Designing a minibinder for an adenylate kinase isoenzyme 6 homolog

An arginine sits at the start of an exposed β-strand in our target, the eukaryotic adenylate kinase isoenzyme 6 homolog (isoform X2). Its long side chain offers both a greasy stalk to lean on and a charged tip for hydrogen bonds. All structures and binding changes here come from a computer model judging predicted interfaces, and none is measured.

Target sequence: MAQKREKPNILITGTPGTGKTTTASALAEATSLRHINVGDLVKEKNLHDGWDEEFDCYVINEDLVCDELEDLMEEGGNIVDHHGCDFFPERWFDRIVVLQTDNSVLYDRLTKRFYWRRPKTVIEKILSWH

Starting 83-residue binder: MIRSLDYYYDEDGRPVAIIIQLDGDDEDDDGDSSVLYALLYILLSHDDEYRNREFYQYLQRAIDNGEEIDFESAQAAYEAIKQ

Structure prediction before any mutation:
Amino acid sequence: MAQKREKPNILITGTPGTGKTTTASALAEATSLRHINVGDLVKEKNLHDGWDEEFDCYVINEDLVCDELEDLMEEGGNIVDHHGCDFFPERWFDRIVVLQTDNSVLYDRLTKRFYWRRPKTVIEKILSWH
Amino acid sequence: MIRSLDYYYDEDGRPVAIIIQLDGDDEDDDGDSSVLYALLYILLSHDDEYRNREFYQYLQRAIDNGEEIDFESAQAAYEAIKQ
């Protein structure tokens, strides 16, 4: 694993419609870290293999995205927001935040891919939602 | 609105991930202070279980009181915690 960066790299990921971009923007503003929206980066730098008319989206070229981000991730101090995480090198991120609205397979894939230890639930409620 | 939080740790015991379960009935005001406070906790937390717990309680109190906390204030509060 990457050891100590002077400033952390944080991945904000999760299911669609959970406010990842808004959350990443707010955190970046609060911490003065750099906000990187992968979707915007792909369009702006043409890091794709064209438009998929069936799904109405760009086909992301994962190798190009990783090449584009490598120097920034090595520098640190980045908040990356993206709905996926499968192609990012594990060594890039010091913290991963997953936003989800239902029981999704995303958390299961993350725990298997990164060999995370069993969760220790410190507090179920930051807000008094009961 | 945050429904639950789960922390995950790597093989060295370092906190590496947080899973935030949301209600999913609100698409535009997830920028309220509760999400920011959870993110500040994960960003500032280290290997000190006691300090992390005390800091979490500080953030929870701020949320309960409707207080706004910026990063500089949160960092100072975290560093001020001692035995």
């Amino acid at each position: 694993m990457a050891q100590k960066r002077e400033k952390p790299n944080i991945l904000i990921t999760g299911t669609p419609g959970t406010g990842k971009t808004t959350t990443a923007s707010a955190l970046a503003e609060a911490t003065s870290l750099r906000h990187i929206n992968v979707g915007d980066l792909v369009k702006e730098k043409n890091l794709h293999d064209g438009w998929d008319e069936e799904f109405d989206c760009y086909v992301i070229n994962e190798d190009l995205v990783c090449d584009e981000l490598e120097d920034l991730m090595e520098e640190g101090g980045n908040i990356v927001d993206h709905h996926g995480c499968d192609f990012f090198p594990e060594r890039w991120f010091d913290r991963i935040v997953v936003l989800q609205t239902d029981n999704s397979v995303l958390y299961d894939r993350l725990t298997k891919r990164f060999y995370w230890r069993r969760p220790k639930t410190v507090i179920e409620k930051i807000l008094s939602w009961h | 609105m945050i429904r639950s939080l789960d922390y995950y740790y790597d093989e060295d015991g370092r906190p590496v991930a947080i899973i935030i379960q949301l209600d999913g009935d609100d698409e535009d005001d997830d920028g309220d202070s509760s999400v920011l406070y959870a993110l500040l906790y994960i960003l500032l937390s280290h290997d000190d279980e006691y300090r992390n717990r005390e800091f979490y309680q500080y953030l929870q109190r701020a949320i309960d009181n409707g207080e706004e906390i910026d990063f500089e204030s949160a960092q100072a509060a975290y560093e001020a915690i001692k035995q």

That arginine is Arg95. The binder's second strand, from Val16 to Leu22, runs alongside the target's Ile96 to Gln100, joining the two sheets through backbone hydrogen bonds. The binder's first helix lies against the target's Pro8, Leu27, Arg95 and Val97. Each mutant is made from the current lead and compared with it.

1. R3F with P15Y scores far below the starting design. Binder Pro15 had a backbone hydrogen bond to target Arg95, while Arg3 had no steady contact. The model cannot place the mutant reliably. Losing proline's rigidity just before the pairing strand may matter, but the two mutations cannot be separated.

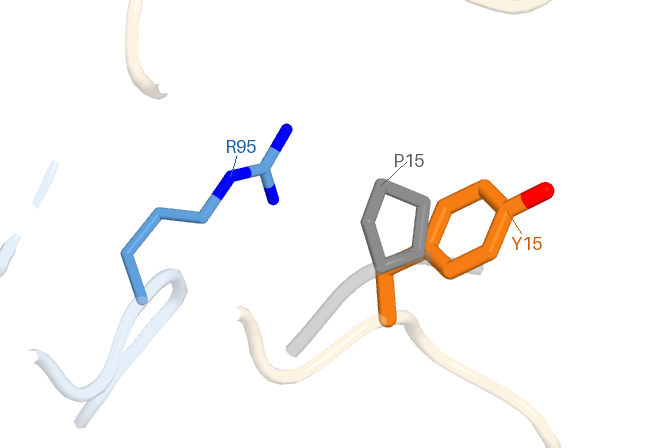
P15Y near target Arg95, with the old side chain gray, the new one orange and target residues blue. Each close-up shows one of several predicted models, with close polar atoms joined by dashes; the text counts only contacts that most of the models share.

2. D6R with L43I is predicted to stabilize the complex and becomes the current lead. Binder Leu43 rested on target Pro8; in a shifted pose, Ile43 reaches Ile10 and Leu27, and binder Leu36 also meets Leu27. Position 6, previously free, grazes target Tyr107. Better hydrophobic packing plausibly outweighs binder Arg14's new proximity to the positive Lys4 and Arg95 of the target.

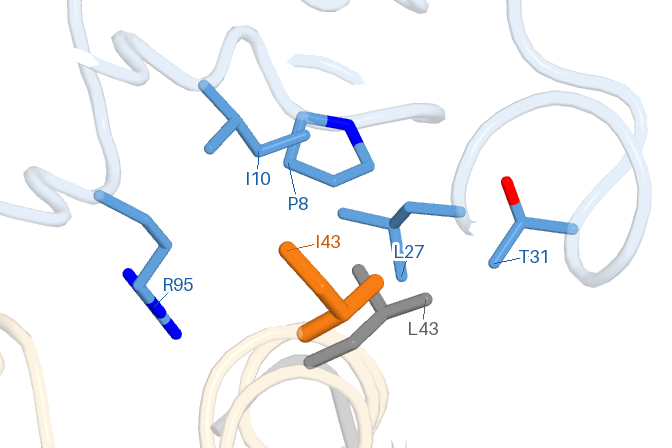
L43I with target Pro8, Ile10, Leu27, Thr31 and Arg95.

3. A17K and I19L give a mutant that is far less likely to bind, by the model. Binder Ala17 sat against target Ile96 and Tyr115. Lysine extends to Val98, Phe114 and Arg118, bringing like charges together in largely hydrophobic surroundings, a likely cost. Meanwhile, binder Leu19 loses target Tyr107, and the shifted pose takes binder Ile18 off Val97.

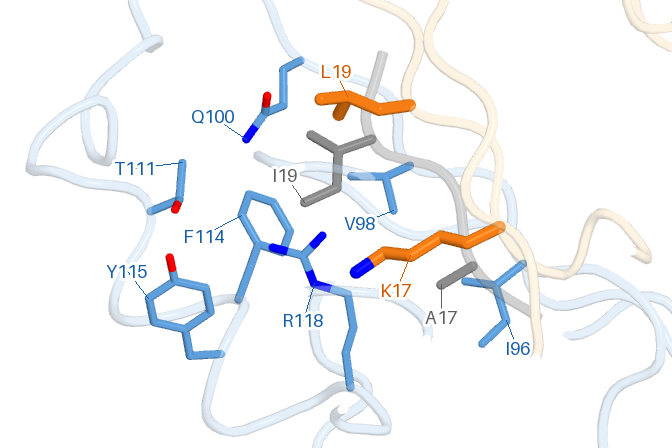
A17K and I19L among target Ile96, Val98, Gln100, Phe114, Tyr115 and Arg118.

4. For I20F with I42V, the predicted effect is strongly negative, and no dependable pose emerges. Binder Ile20 had paired with the backbone of target Val98 and Gln100 while touching Leu99, and Ile42 had leaned on Arg95. A phenyl ring may be too bulky for this seam, though the shorter valine could also contribute.

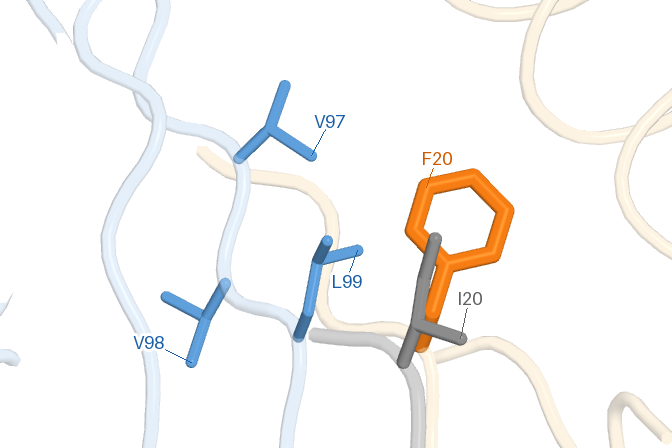
I20F beside target Val97, Val98 and Leu99.

5. I19T plus D30S scores level with the current lead, which stays. Threonine, branched like isoleucine, keeps binder position 19 against target Val98, Gln100 and Tyr107. As the pose shifts, the formerly unengaged position 30 hydrogen-bonds to target Thr18, Gly19 and Thr23, without a net predicted gain.

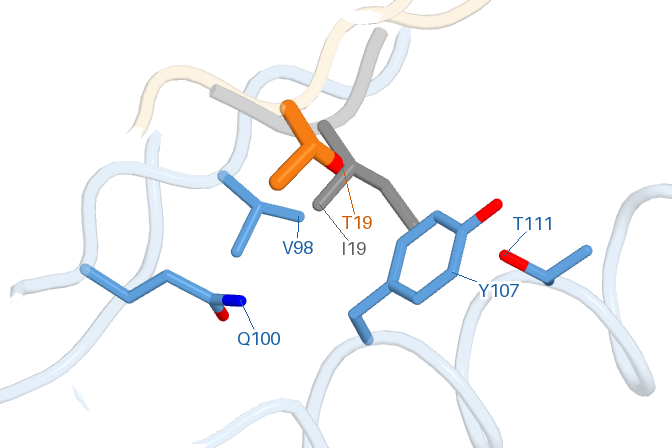
I19T with target Val98, Gln100, Tyr107 and Thr111.

6. The D32I and I42L mutant is expected to be a stronger binder, and both mutations carry forward. Binder Leu42 keeps isoleucine's packing and backbone hydrogen bond with target Arg95, and position 32 has no steady contact either way. The contacts do not explain the gain, although leucine generally suits a helix better.

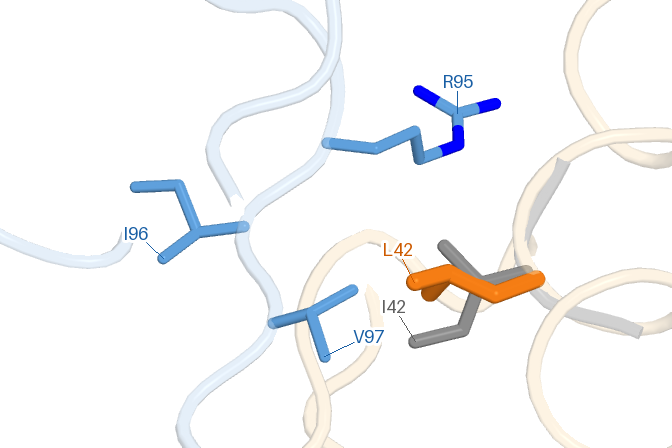
I42L next to target Arg95, Ile96 and Val97.

7. I18V, E27I and L39A together score above the current lead and replace it. Binder Val18 preserves the strand pairing and the contact with target Val97. Ala39 gives up Val97 but keeps Leu27, while binder position 27 begins to brush Thr18 and Gly19. Binder Val35 now meets target Thr23. On the binder's first strand, Ser4 gains target Ile126 and Tyr7 pairs with the backbone of Ile123. Smaller side chains may let the proteins settle closer, though no mutation is tested alone.

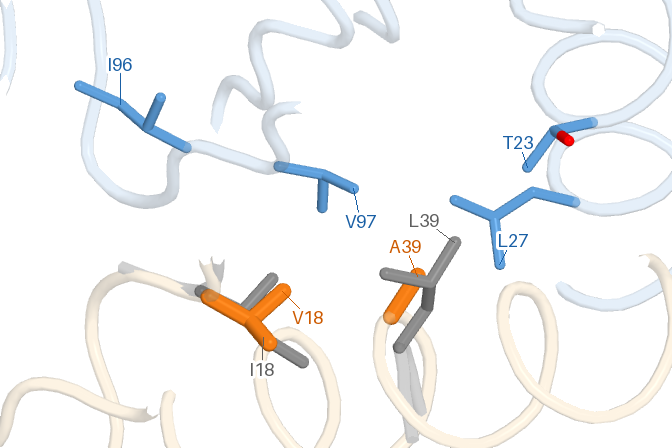
I18V and L39A with target Thr23, Leu27, Ile96 and Val97.

8. Y50E with A62L has no clear predicted effect and is dropped. Neither binder position holds a steady contact before or after. Elsewhere, binder Tyr8 and Ala17 gain target Trp116, while the Ser4 packing and Tyr7 pairing disappear, in what looks like an even trade.

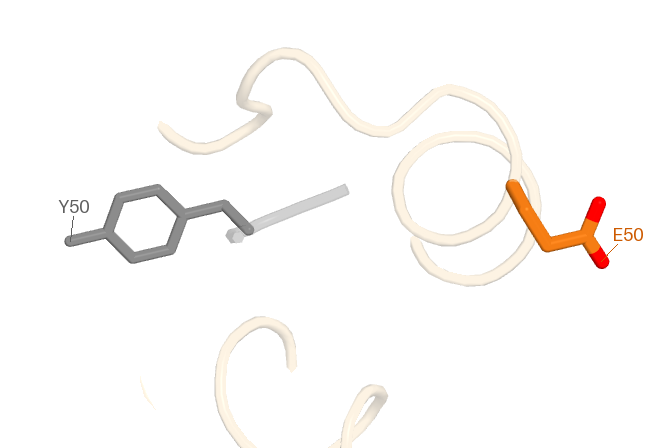
Y50E, with the old binder laid onto the new pose and no target residue near enough to draw.

9. Y7F, P15A and Y56L leave the complex about as stable in the model, so the current lead stands. In a shifted pose, binder position 7 swaps its backbone pairing with target Ile123 for packing on Lys125 and Leu127, where the previously free position 56 joins it. Binder Leu5 loses its pairing with Lys125. Ala15 retains the hydrogen bond to target Arg95, so proline is not essential, and the first mutant may have suffered from tyrosine's bulk or from R3F.

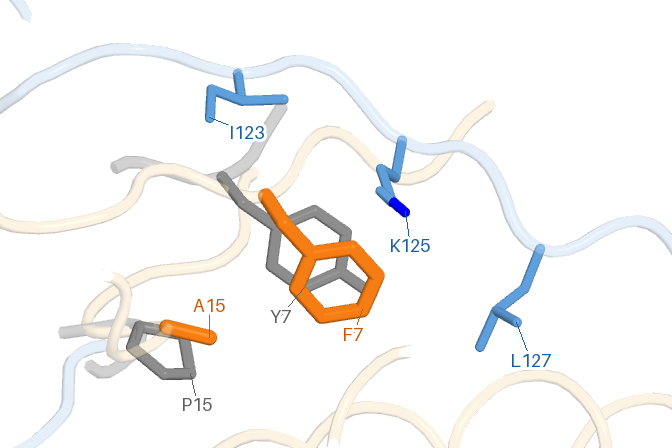
Y7F and P15A, with target Ile123, Lys125 and Leu127.

10. V16I plus G31V is about as likely to bind as the current lead, by the model, and is not kept. Binder Ile16 holds valine's contacts with target Arg95 and Ile96 and adds Pro119, while position 31 stays unengaged. The loss of binder Ser4 and Leu5 contacts with the target's C-terminal strand may offset the extra packing.

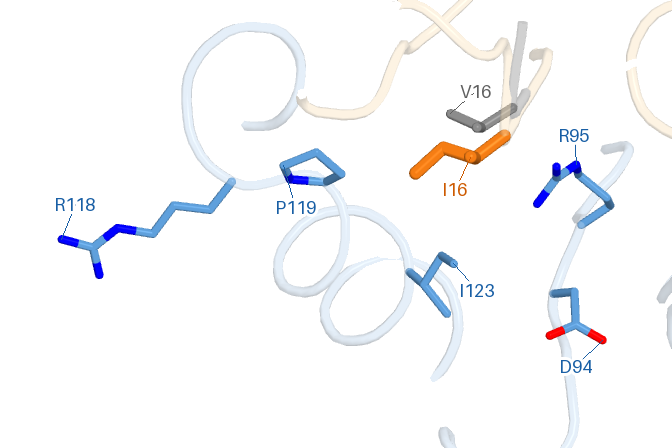
V16I among target Asp94, Arg95, Arg118, Pro119 and Ile123.

11. With I20V, L22M and G66L, the predicted effect is neutral and the current lead remains. Binder Val20 and Met22 reproduce the old backbone bonds and the packing on target Leu99 and Thr18, suggesting that modest hydrophobic swaps fit here. Position 66 stops grazing target Lys125, and a few other contacts along that strand fade.

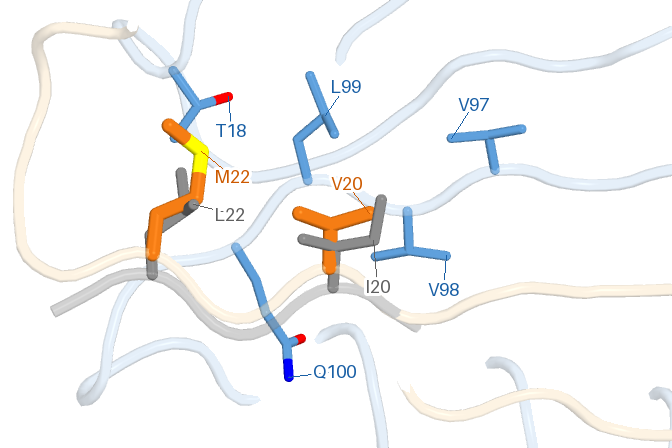
I20V and L22M with target Thr18 and Val97 through Gln100.

12. V18Y, L22Q and H46F are predicted to destabilize the complex severely, leaving no trustworthy pose. Binder Val18 and Leu22 had paired with the target strand and touched Val97 and Thr18. His46 had packed against target Lys4, Pro8 and Asp94 and hydrogen-bonded to Lys4 and Arg5. Crowding at 18, polarity at 22 and the loss of histidine's polar ring are all possible causes.

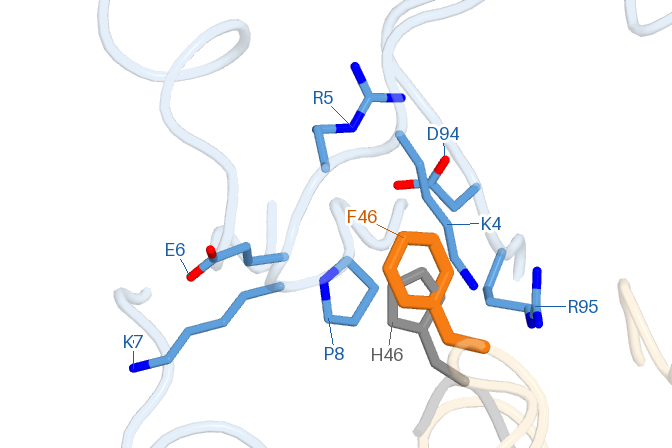
H46F beside target Lys4 through Pro8, Asp94 and Arg95.

13. I19L with Q21D scores alongside the current lead and is set aside. Binder Leu19 again loses target Tyr107, and position 21 goes from packing on Gln100 to hydrogen-bonding with it. The pose shifts, and binder Ser4 and Leu5 lose contacts. Since I19L is tolerated here, A17K becomes the likelier cause of the third mutant's drop.

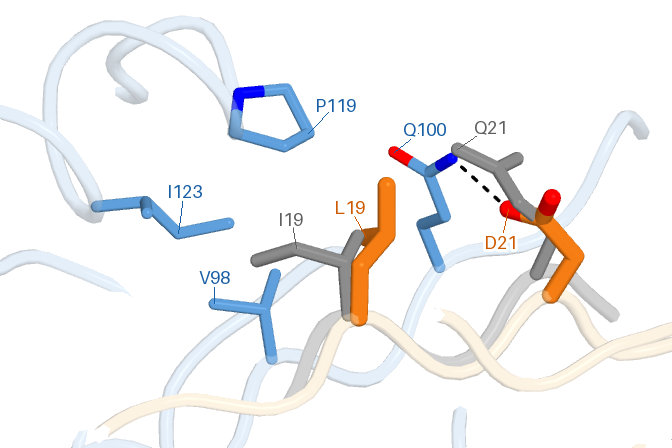
I19L and Q21D with target Val98, Gln100, Pro119 and Ile123, the old binder laid onto the new pose.

14. L5A, Q21E and H46P make what is expected to be a weaker binder. Binder Glu21 keeps its packing on target Gln100 and adds a hydrogen bond. However, Ala5 loses leucine's hold on target Lys125 and Leu127, Tyr7 comes unpaired, and Pro46, a helix breaker, loses histidine's contacts with the target's N-terminus. Loosening both flanks probably explains the decline.

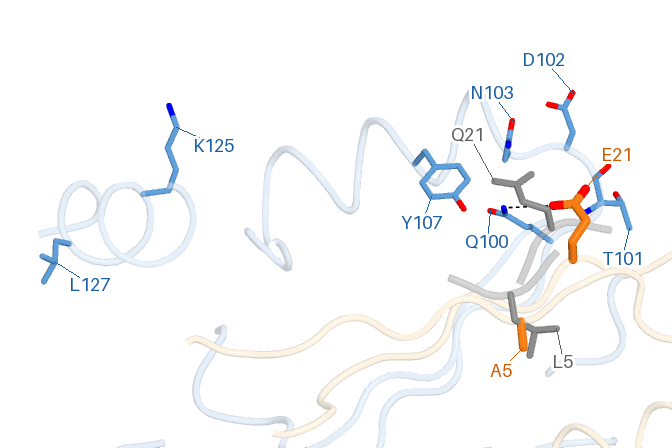
L5A and Q21E with target Gln100, Thr101, Asp102, Tyr107, Lys125 and Leu127.

15. R3E, D25E and L36D score far below the current lead, and the model finds no reliable arrangement. Binder Arg3 had formed a salt bridge with target Asp102, which glutamate would repel. Asp36 puts a charge where leucine covered target Ala26 and Leu27. Both seem more disruptive than lengthening Asp25, which only skimmed target Gly17 and Thr18.

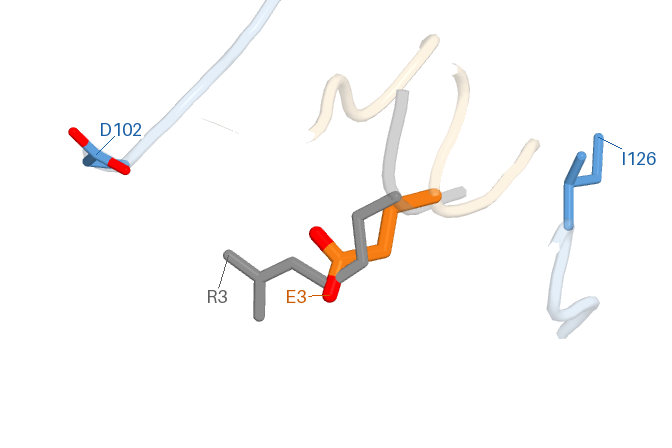
R3E near target Asp102 and Ile126.

16. For S34Q, Q60E and A77R, the predicted effect is positive, giving a new lead. Binder Gln34 reaches target Trp129, which serine did not, while positions 60 and 77 have no steady contact before or after. The binder's first strand also slides by two residues: Leu5 now pairs with target Leu127 and Tyr7 with Lys125, and binder Ile63 packs on Leu127. This rearrangement may matter as much as glutamine's own contact.

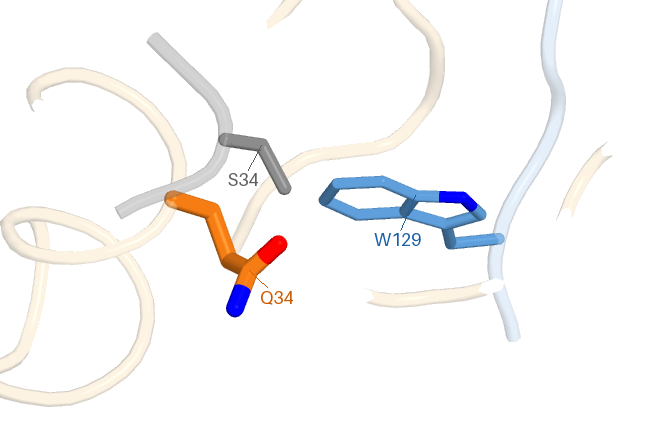
S34Q against target Trp129.

That mutant is the best design overall, scoring far above the start with a confidently predicted interface. It carries D6R, I18V, E27I, D32I, S34Q, L39A, I42L, L43I, Q60E and A77R.

Final sequence: MIRSLRYYYDEDGRPVAVIIQLDGDDIDDDGISQVLYAALYLILSHDDEYRNREFYQYLERAIDNGEEIDFESAQARYEAIKQ

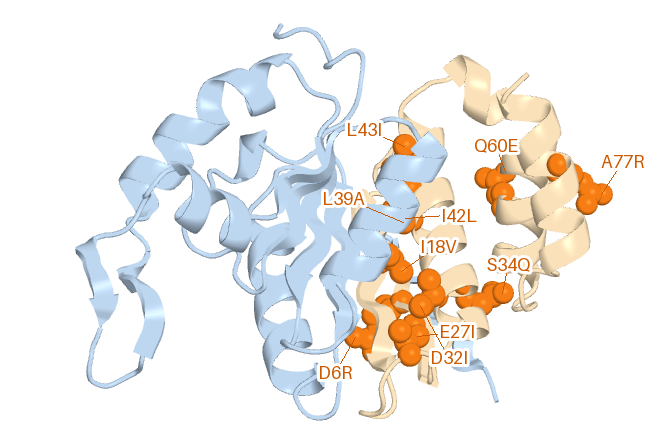
The final complex, with the target pale blue, the binder pale orange and side chains that differ from the start as orange spheres.

For this target, the predictions favor backbone pairing along two strands. Binder residues 16 to 22 follow target Ile96 to Gln100, with valine or isoleucine at 16, 18 and 20, leucine or methionine at 22, and a small residue at 17. Positions 19 and 21 are more forgiving. The binder's first strand follows the target's C-terminal strand, with Arg6 forming a salt bridge to target Glu124, and binder Leu5 and Gln34 resting on Trp129.

On the binder's first helix, the model prefers hydrophobic residues around target Leu27: Leu36, a small Ala39, Leu40 and Ile43. Binder Leu42 leans on target Arg95, and His46 holds the target's N-terminus.

The mutations to avoid all came in combinations, so each is only a suspect. The predictions argue against aromatic rings at binder positions 15, 18 and 20, lysine at 17, acidic residues at 3 and 36, trimming Leu5, and replacing His46 with phenylalanine or proline.